# Tuning a minibinder against a TusA family sulfurtransferase

The target was a TusA family sulfurtransferase from a Nitrospinota bacterium, and the starting design was a helical minibinder of 93 residues.

Target sequence: MVGQTPATIADKFIDISNEVCPMSFVLTKLAIEELADGQVLELVCGAGDPVRNISIQLKDEGHTIINVKREGEKHFRLQIRKNN

Starting binder: SPSPREIRRILVRIARSMPEQFKDILRWLKEQLRNYPVLADIMQELLDDFDPERIARTFVDIGEIYERDGNPGEKLVKRVTLRLVEWYLFMNQ

Predicted complex (target, then binder):
């Protein structure tokens, strides 16, 4: 069987590619707070510091980053499973 | 959990150090609160005369109303307040 990863359907989507902290942090937290444990947030953010900081934040809070995809030159698309 | 006094102090620091970013939060809140016109008008007033001390006091006061049985608009302001405080503590630890 070819090792393809099935697409994960997100339960919620936010686009924070045009946001900076603290707004980007606040919007991410509000979105993930609305999820039940095990649900998936899909998020688009900027490359560089934004994706790095969001990744650190989400992992530090115990969530799992299950997909990371570069979109174009400046953006990343993440899927995050809520744990807790 | 930080006390109301600690929350006010943190919000003042954020608004003083990042005024344009805090104004973006106020504009976003005004839009989200369009169905709660008293709260939306309060956000506009804070934009019109930007004063970190007044902003911090206003956010804490709205959050205290929510804790007693507030509406969804007040709940949103409280959630944003707590996430701003959380962000500040995260970035300064």
């Amino acid at each position: 069987m070819v090792g393809q990863t099935p697409a994960t359907i997100a339960d919620k989507f936010i686009d924070i590619s045009n946001e900076v902290c603290p707004m980007s942090f606040v919007l991410t937290k509000l979105a993930i707070e609305e999820l039940a444990d095990g649900q998936v947030l899909e998020l688009v953010c900027g490359a560089g510091d934004p994706v790095r900081n969001i990744s650190i934040q989400l992992k530090d809070e115990g969530h799992t980053i299950i997909n990371v995809k570069r979109e174009g030159e400046k953006h990343f698309r993440l899927q995050i499973r809520k744990n807790n | 959990s930080p006390s109301p006094r600690e929350i006010r102090r943190i919000l003042v620091r954020i608004a003083r150090s990042m005024p344009e970013q805090f104004k973006d939060i106020l504009r976003w809140l005004k839009e989200q609160l369009r169905n709660y016109p008293v709260l939306a008008d309060i956000m506009q007033e804070l934009l019109d005369d930007f004063d970190p001390e007044r902003i911090a006091r206003t956010f804490v006061d709205i959050g205290e109303i929510y804790e007693r049985d507030g509406n969804p608009g007040e709940k949103l302001v409280k959630r944003v307040t707590l996430r701003l405080v959380e962000w500040y503590l995260f970035m300064n630890q």

The structures and outcomes described here all came from computer prediction, and none was measured in a lab.

The binder sat with its second and fifth helices against a largely hydrophobic patch. Its Met18 and Gln21 touched target Pro22, while Ile25 and Trp28 covered target Met23, with Trp28 extending to Leu27 and Leu30. On helix 5, Val80, Leu84 and Trp87 lay over target Cys21, Pro22, Phe25 and Val26. Around them, binder Arg79, Arg83 and Glu86 formed salt bridges, and Phe90 rested against target Asp60.

Each candidate was built from the best design so far, called the parent, and compared with it.

## Candidate 1

Mutating tryptophan 28 to phenylalanine and isoleucine 65 to arginine was predicted to stabilize the complex. The smaller ring at binder position 28 covered the same target residues, Met23, Leu27 and Leu30, while position 65 on helix 4 had no lasting target contact before or after. Phenylalanine may have fitted this nonpolar surface more comfortably, but the contacts did not show which mutation helped. Both were carried forward.

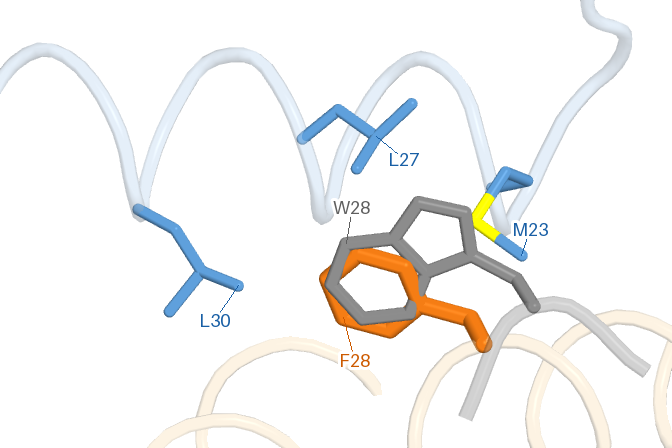
Tryptophan 28 to phenylalanine beside target Met23, Leu27 and Leu30, with the old side chain in gray, the new one in orange and target residues in blue. In every panel, a dashed line is a polar contact in that particular model; a bond that most other predictions lack is treated as absent in the text.

## Candidate 2

With isoleucine 25 to phenylalanine and tryptophan 87 to leucine, predicted binding was far weaker. The binder could no longer be placed reliably on the target. In the parent, its Ile25 had touched target Met23, and its Trp87 had spanned Cys21, Pro22 and Phe25. Leucine offers much less surface than tryptophan, a plausible cost, though the bulkier ring at 25 could also have interfered. Neither mutation was kept.

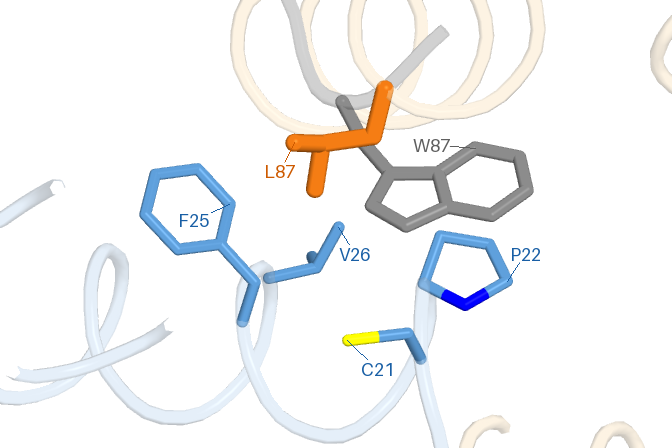
Tryptophan 87 to leucine, with target Cys21, Pro22, Phe25 and Val26.

## Candidate 3

Changing arginine 83 to isoleucine was expected to help. On helix 5, the arginine had lain against target Val26 and Lys29 and formed a salt bridge with Glu33. Isoleucine gave up that bridge but added target Phe25 and Leu30 to its neighbors, suggesting that this spot suited a branched hydrocarbon better than a charge. Binder Arg79 still paired with target Glu33, although it now also sat near the like-charged Lys29, and binder Phe90 picked up target Ile56. This became the parent.

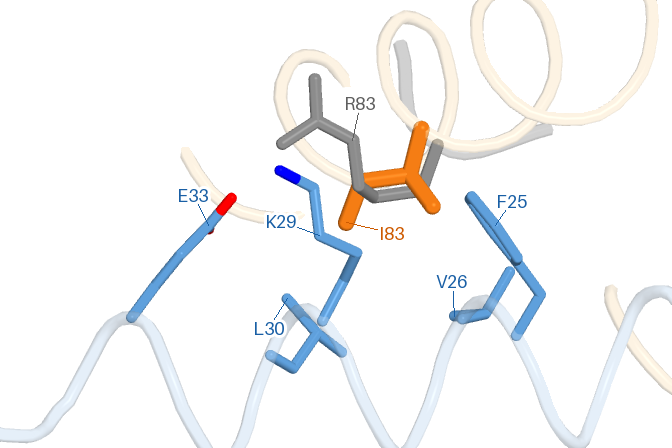
Arginine 83 to isoleucine among target Phe25, Val26, Lys29, Leu30 and Glu33.

## Candidate 4

Next came methionine 18 to glutamine and valine 80 to glutamine, which ranked worse. In the binder's loop, Gln18 traded packing on target Pro22 for a hydrogen bond to the backbone of Cys21. Gln80 still touched target Val26, but binder Leu84 lost that residue and Leu76 lost target Leu30. Despite some new packing elsewhere, polar amides probably made poor partners for this greasy surface. The parent stayed.

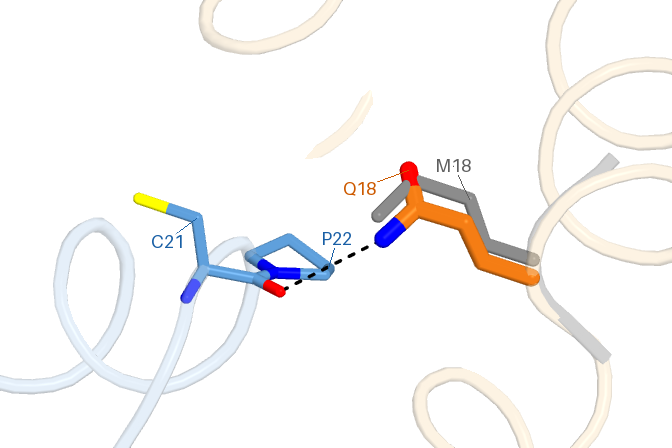
Methionine 18 to glutamine, next to target Cys21 and Pro22.

## Candidate 5

Methionine 18 to isoleucine, paired with glutamate 86 to arginine, left predicted binding about the same. Binder Ile18 preserved the contact with target Pro22. Binder Glu86 had touched target Phe25 and bridged to Lys29 while sitting close to the negative Glu61; arginine bridged to Glu61 instead. With opposite charges on offer, this edge of the site apparently could accept either partner. The pair was not adopted.

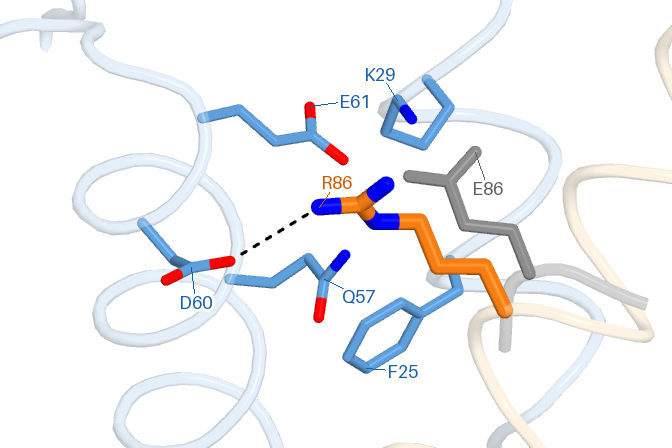
Glutamate 86 to arginine, with target Phe25, Lys29, Gln57, Asp60 and Glu61.

## Candidate 6

This candidate combined isoleucine 25 to leucine, phenylalanine 28 to tryptophan, glutamate 86 to histidine and tryptophan 87 to isoleucine. It was predicted to destabilize the complex severely. Binder Ile87 reached only target Phe25, leaving Cys21 and Pro22, and Leu25 lost the parent's contact with target Val26. His86 replaced the bridge to target Lys29 with a hydrogen bond to Glu61, while Trp28 kept the same neighbors. Thinner hydrophobic coverage was a likely cause, though no single mutation could be blamed. All were dropped.

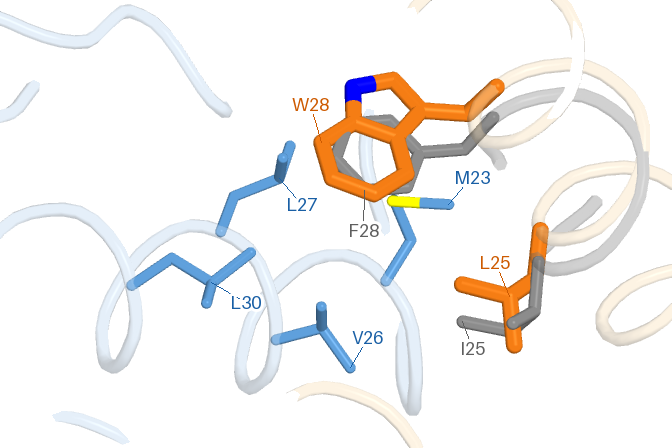
Phenylalanine 28 to tryptophan and isoleucine 25 to leucine, with target Met23, Val26, Leu27 and Leu30.

## Candidate 7

Glutamine 44 to glutamate ranked about level with the parent. Neither side chain, on binder helix 3, had a steady hold on the target, so the added charge presumably had little to act on. It was not retained.

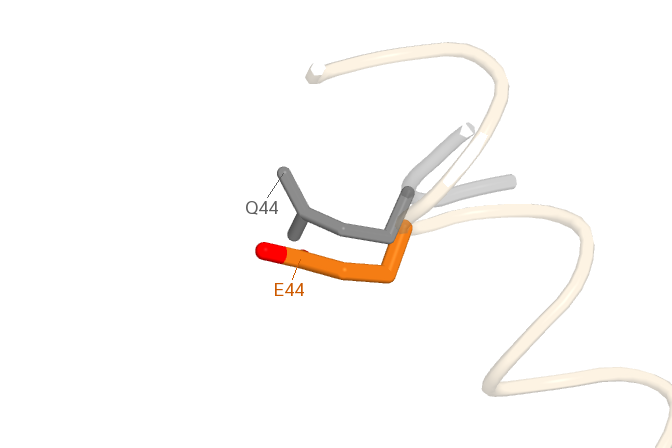
Glutamine 44 to glutamate, with no target residue near enough to draw.

## Candidate 8

Switching aspartate 61 to arginine was expected neither to help nor to hurt. This reversed a charge on binder helix 4, but both residues stayed clear of the target. The parent stood.

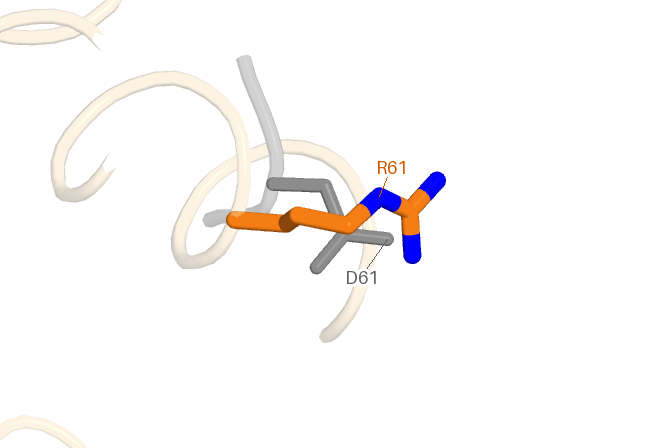
Aspartate 61 to arginine, too far from the target for any of its residues to appear.

## Candidate 9

After valine 38 to glutamate and isoleucine 55 to valine, predicted binding was essentially unchanged. These positions, on binder helices 3 and 4, lay outside the interface in both designs. Neither mutation went forward.

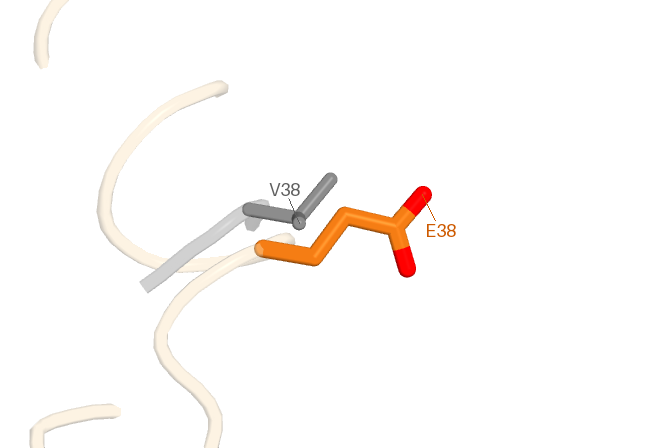
Valine 38 to glutamate, with no target residue in range.

## Candidate 10

Valine 80 to phenylalanine with glutamate 86 to tyrosine ranked far worse. Binder Phe80 touched target Leu30 as well as Val26, but binder Phe28 and Leu76 both lost Leu30, as though the new ring had crowded them out. Tyr86 gave up the bridge to target Lys29 and found no stable replacement. Either effect could have mattered, and both mutations were discarded.

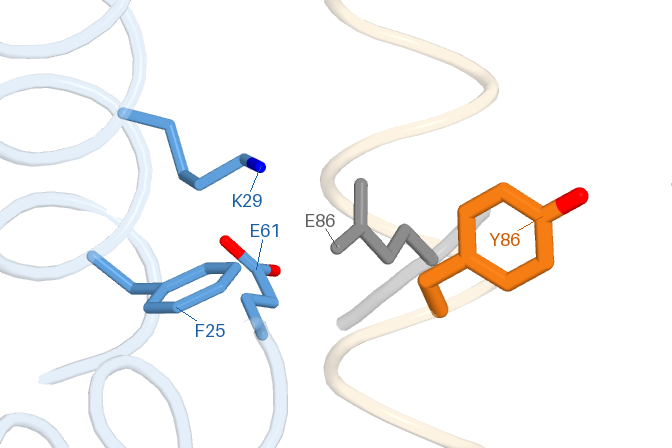
Glutamate 86 to tyrosine, with target Phe25, Lys29 and Glu61.

## Candidate 11

Here the mutations were arginine 79 to alanine, valine 80 to threonine, isoleucine 83 to valine and tryptophan 87 to valine. Together they were expected to hurt badly, and no dependable binding arrangement emerged. In the parent, these helix 5 residues had supplied the bridge to target Glu33 and much of the packing from Cys21 to Leu30. Making them all smaller or more polar probably removed too much at once. The parent remained.

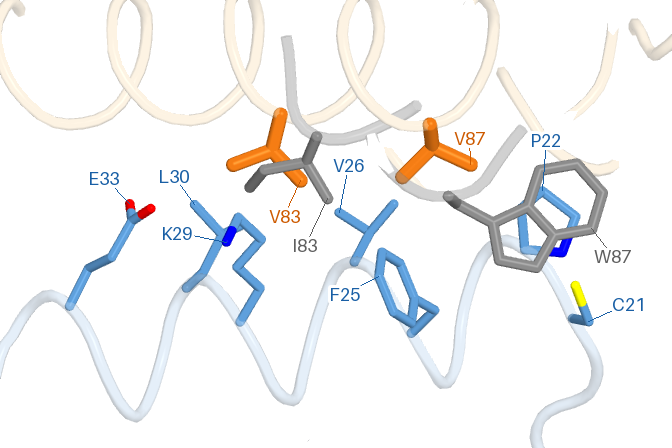
Isoleucine 83 to valine and tryptophan 87 to valine, with target Cys21, Pro22, Phe25, Val26, Lys29, Leu30 and Glu33.

## Candidate 12

A candidate carrying isoleucine 25 to alanine, leucine 76 to phenylalanine, valine 80 to alanine and glutamate 86 to aspartate had much weaker predicted binding. Both binder alanines lost target Val26, with Ala80 touching Leu30 instead, while Phe76 kept the leucine's contact with target Leu30. Asp86 had the same charge as glutamate but no steady partner, perhaps being too short to reach target Lys29. Lost reach seemed the common thread, and the set was rejected.

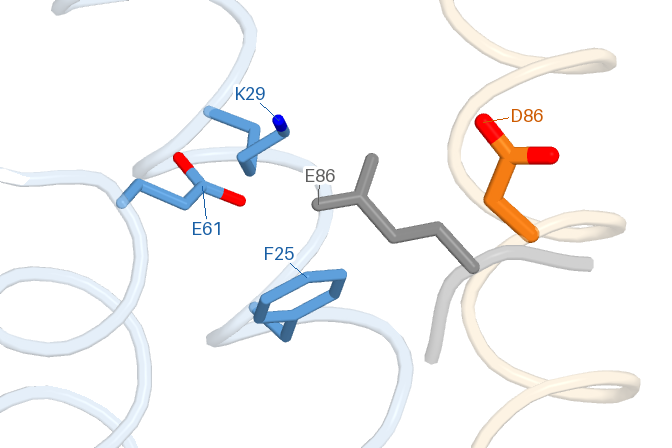
Glutamate 86 to aspartate, shown with target Phe25, Lys29 and Glu61.

## Candidate 13

Valine 12 to glutamate, aspartate 69 to glutamate, phenylalanine 90 to histidine and methionine 91 to glutamine together ranked better. Near the end of helix 5, Phe90 had rested on target Ile56, whereas His90 lay against target Gln57 and hydrogen-bonded to it and to Asp60. Gln91 added a hydrogen bond to target Asn53, where methionine had made no steady contact. Matching polar groups to this polar rim was the likeliest explanation, although binder positions 12 and 69, both away from the target, could have contributed indirectly. All four entered the parent.

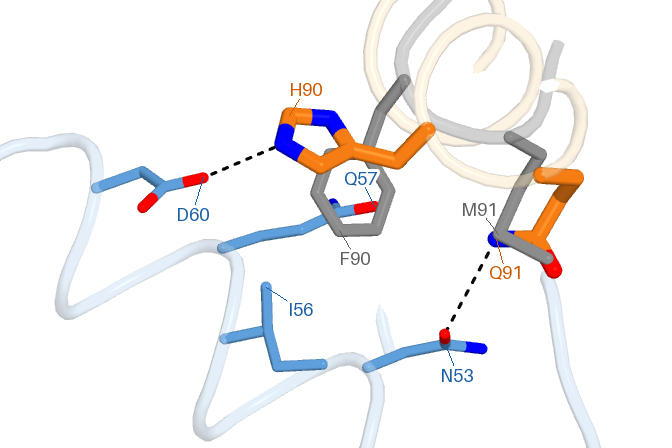
Phenylalanine 90 to histidine and methionine 91 to glutamine, with target Asn53, Ile56, Gln57 and Asp60.

## Candidate 14

Mutating isoleucine 25 to leucine and glutamine 91 to glycine was predicted to destabilize the complex. Binder Leu25 still met target Met23 and Val26, but Gly91 lost the hydrogen bond to target Asn53. Glycine also tends to loosen helices, making it the more obvious suspect, though leucine's different shape could not be excluded. Neither was kept.

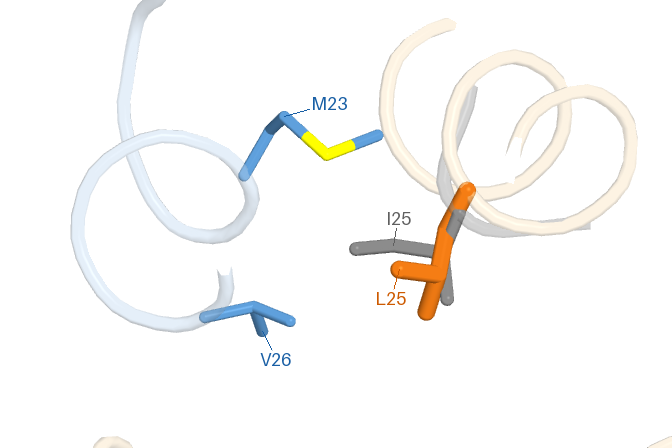
Isoleucine 25 to leucine beside target Met23 and Val26.

## Candidate 15

Phenylalanine 28 to tryptophan, arginine 65 to isoleucine, histidine 90 to phenylalanine and glutamine 91 to methionine restored four starting residues, and predicted binding was weaker. Binder Phe90 returned to target Ile56, and the hydrogen bonds to target Asn53, Gln57 and Asp60 disappeared. Trp28 kept the same partners and Ile65 had none, while binder Ile25 lost target Val26. This fitted the earlier gains without separating their causes, and the parent was retained.

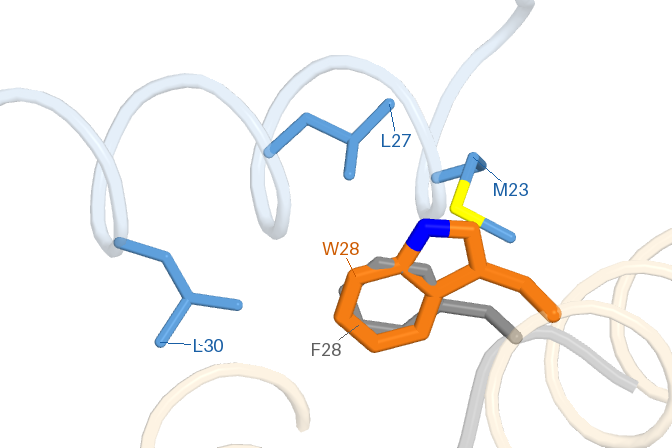
Phenylalanine 28 to tryptophan, with target Met23, Leu27 and Leu30.

## Candidate 16

Glutamine 21 to alanine plus isoleucine 25 to phenylalanine was expected to hurt. On binder helix 2, Ala21 only grazed target Pro22, which glutamine had rested against. Phe25 kept target Met23 but lost Val26, so a larger side chain did not bring wider coverage. Either loss could have explained the result, and neither mutation was adopted.

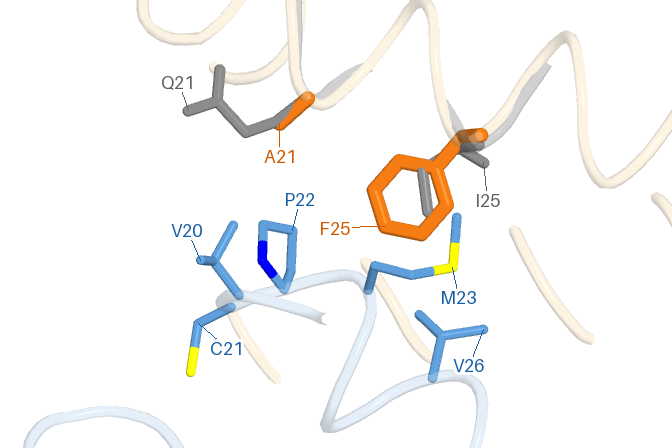
Isoleucine 25 to phenylalanine and glutamine 21 to alanine, with target Val20, Cys21, Pro22, Met23 and Val26.

## The final design

Candidate 13 was the best overall. It ranked far better than the start, with a confidently predicted interface, and carried Glu12, Phe28, Arg65, Glu69, Ile83, His90 and Gln91 as its mutations.

Final binder: SPSPREIRRILERIARSMPEQFKDILRFLKEQLRNYPVLADIMQELLDDFDPERIARTFVDIGERYEREGNPGEKLVKRVTLILVEWYLHQNQ

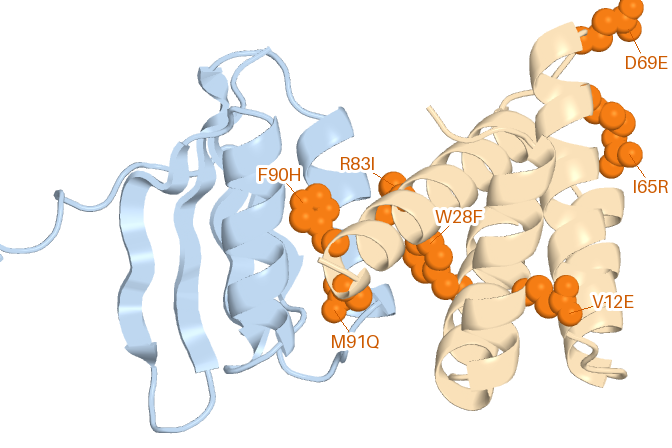
The final complex, with the target in pale blue, the binder in pale orange and side chains that differ from the start as orange spheres.

## What this target wants

The predictions favored close-fitting hydrophobic coverage of target Pro22, Met23, Phe25, Val26, Leu27 and Leu30. Binder Ile25, Phe28, Leu76, Val80, Ile83, Leu84 and Trp87 supplied most of it, with Met18 and Gln21 also resting on Pro22. Isoleucine at 83 was the only gain traced to a single mutation. Every candidate that replaced Trp87 with something smaller ranked far worse, although each carried other mutations.

Around that core, the predictions favored polar side chains long enough to find partners: binder Arg79 for target Glu33, a long charged residue at 86 for Lys29 or Glu61, His90 for Gln57 and Asp60, and Gln91 for Asn53.

They argued against shrinking core residues, putting bulky rings at 25 or 80, or making 80 polar, with the caveat that these changes always came in combinations. Candidates that changed only positions away from the interface made little predicted difference.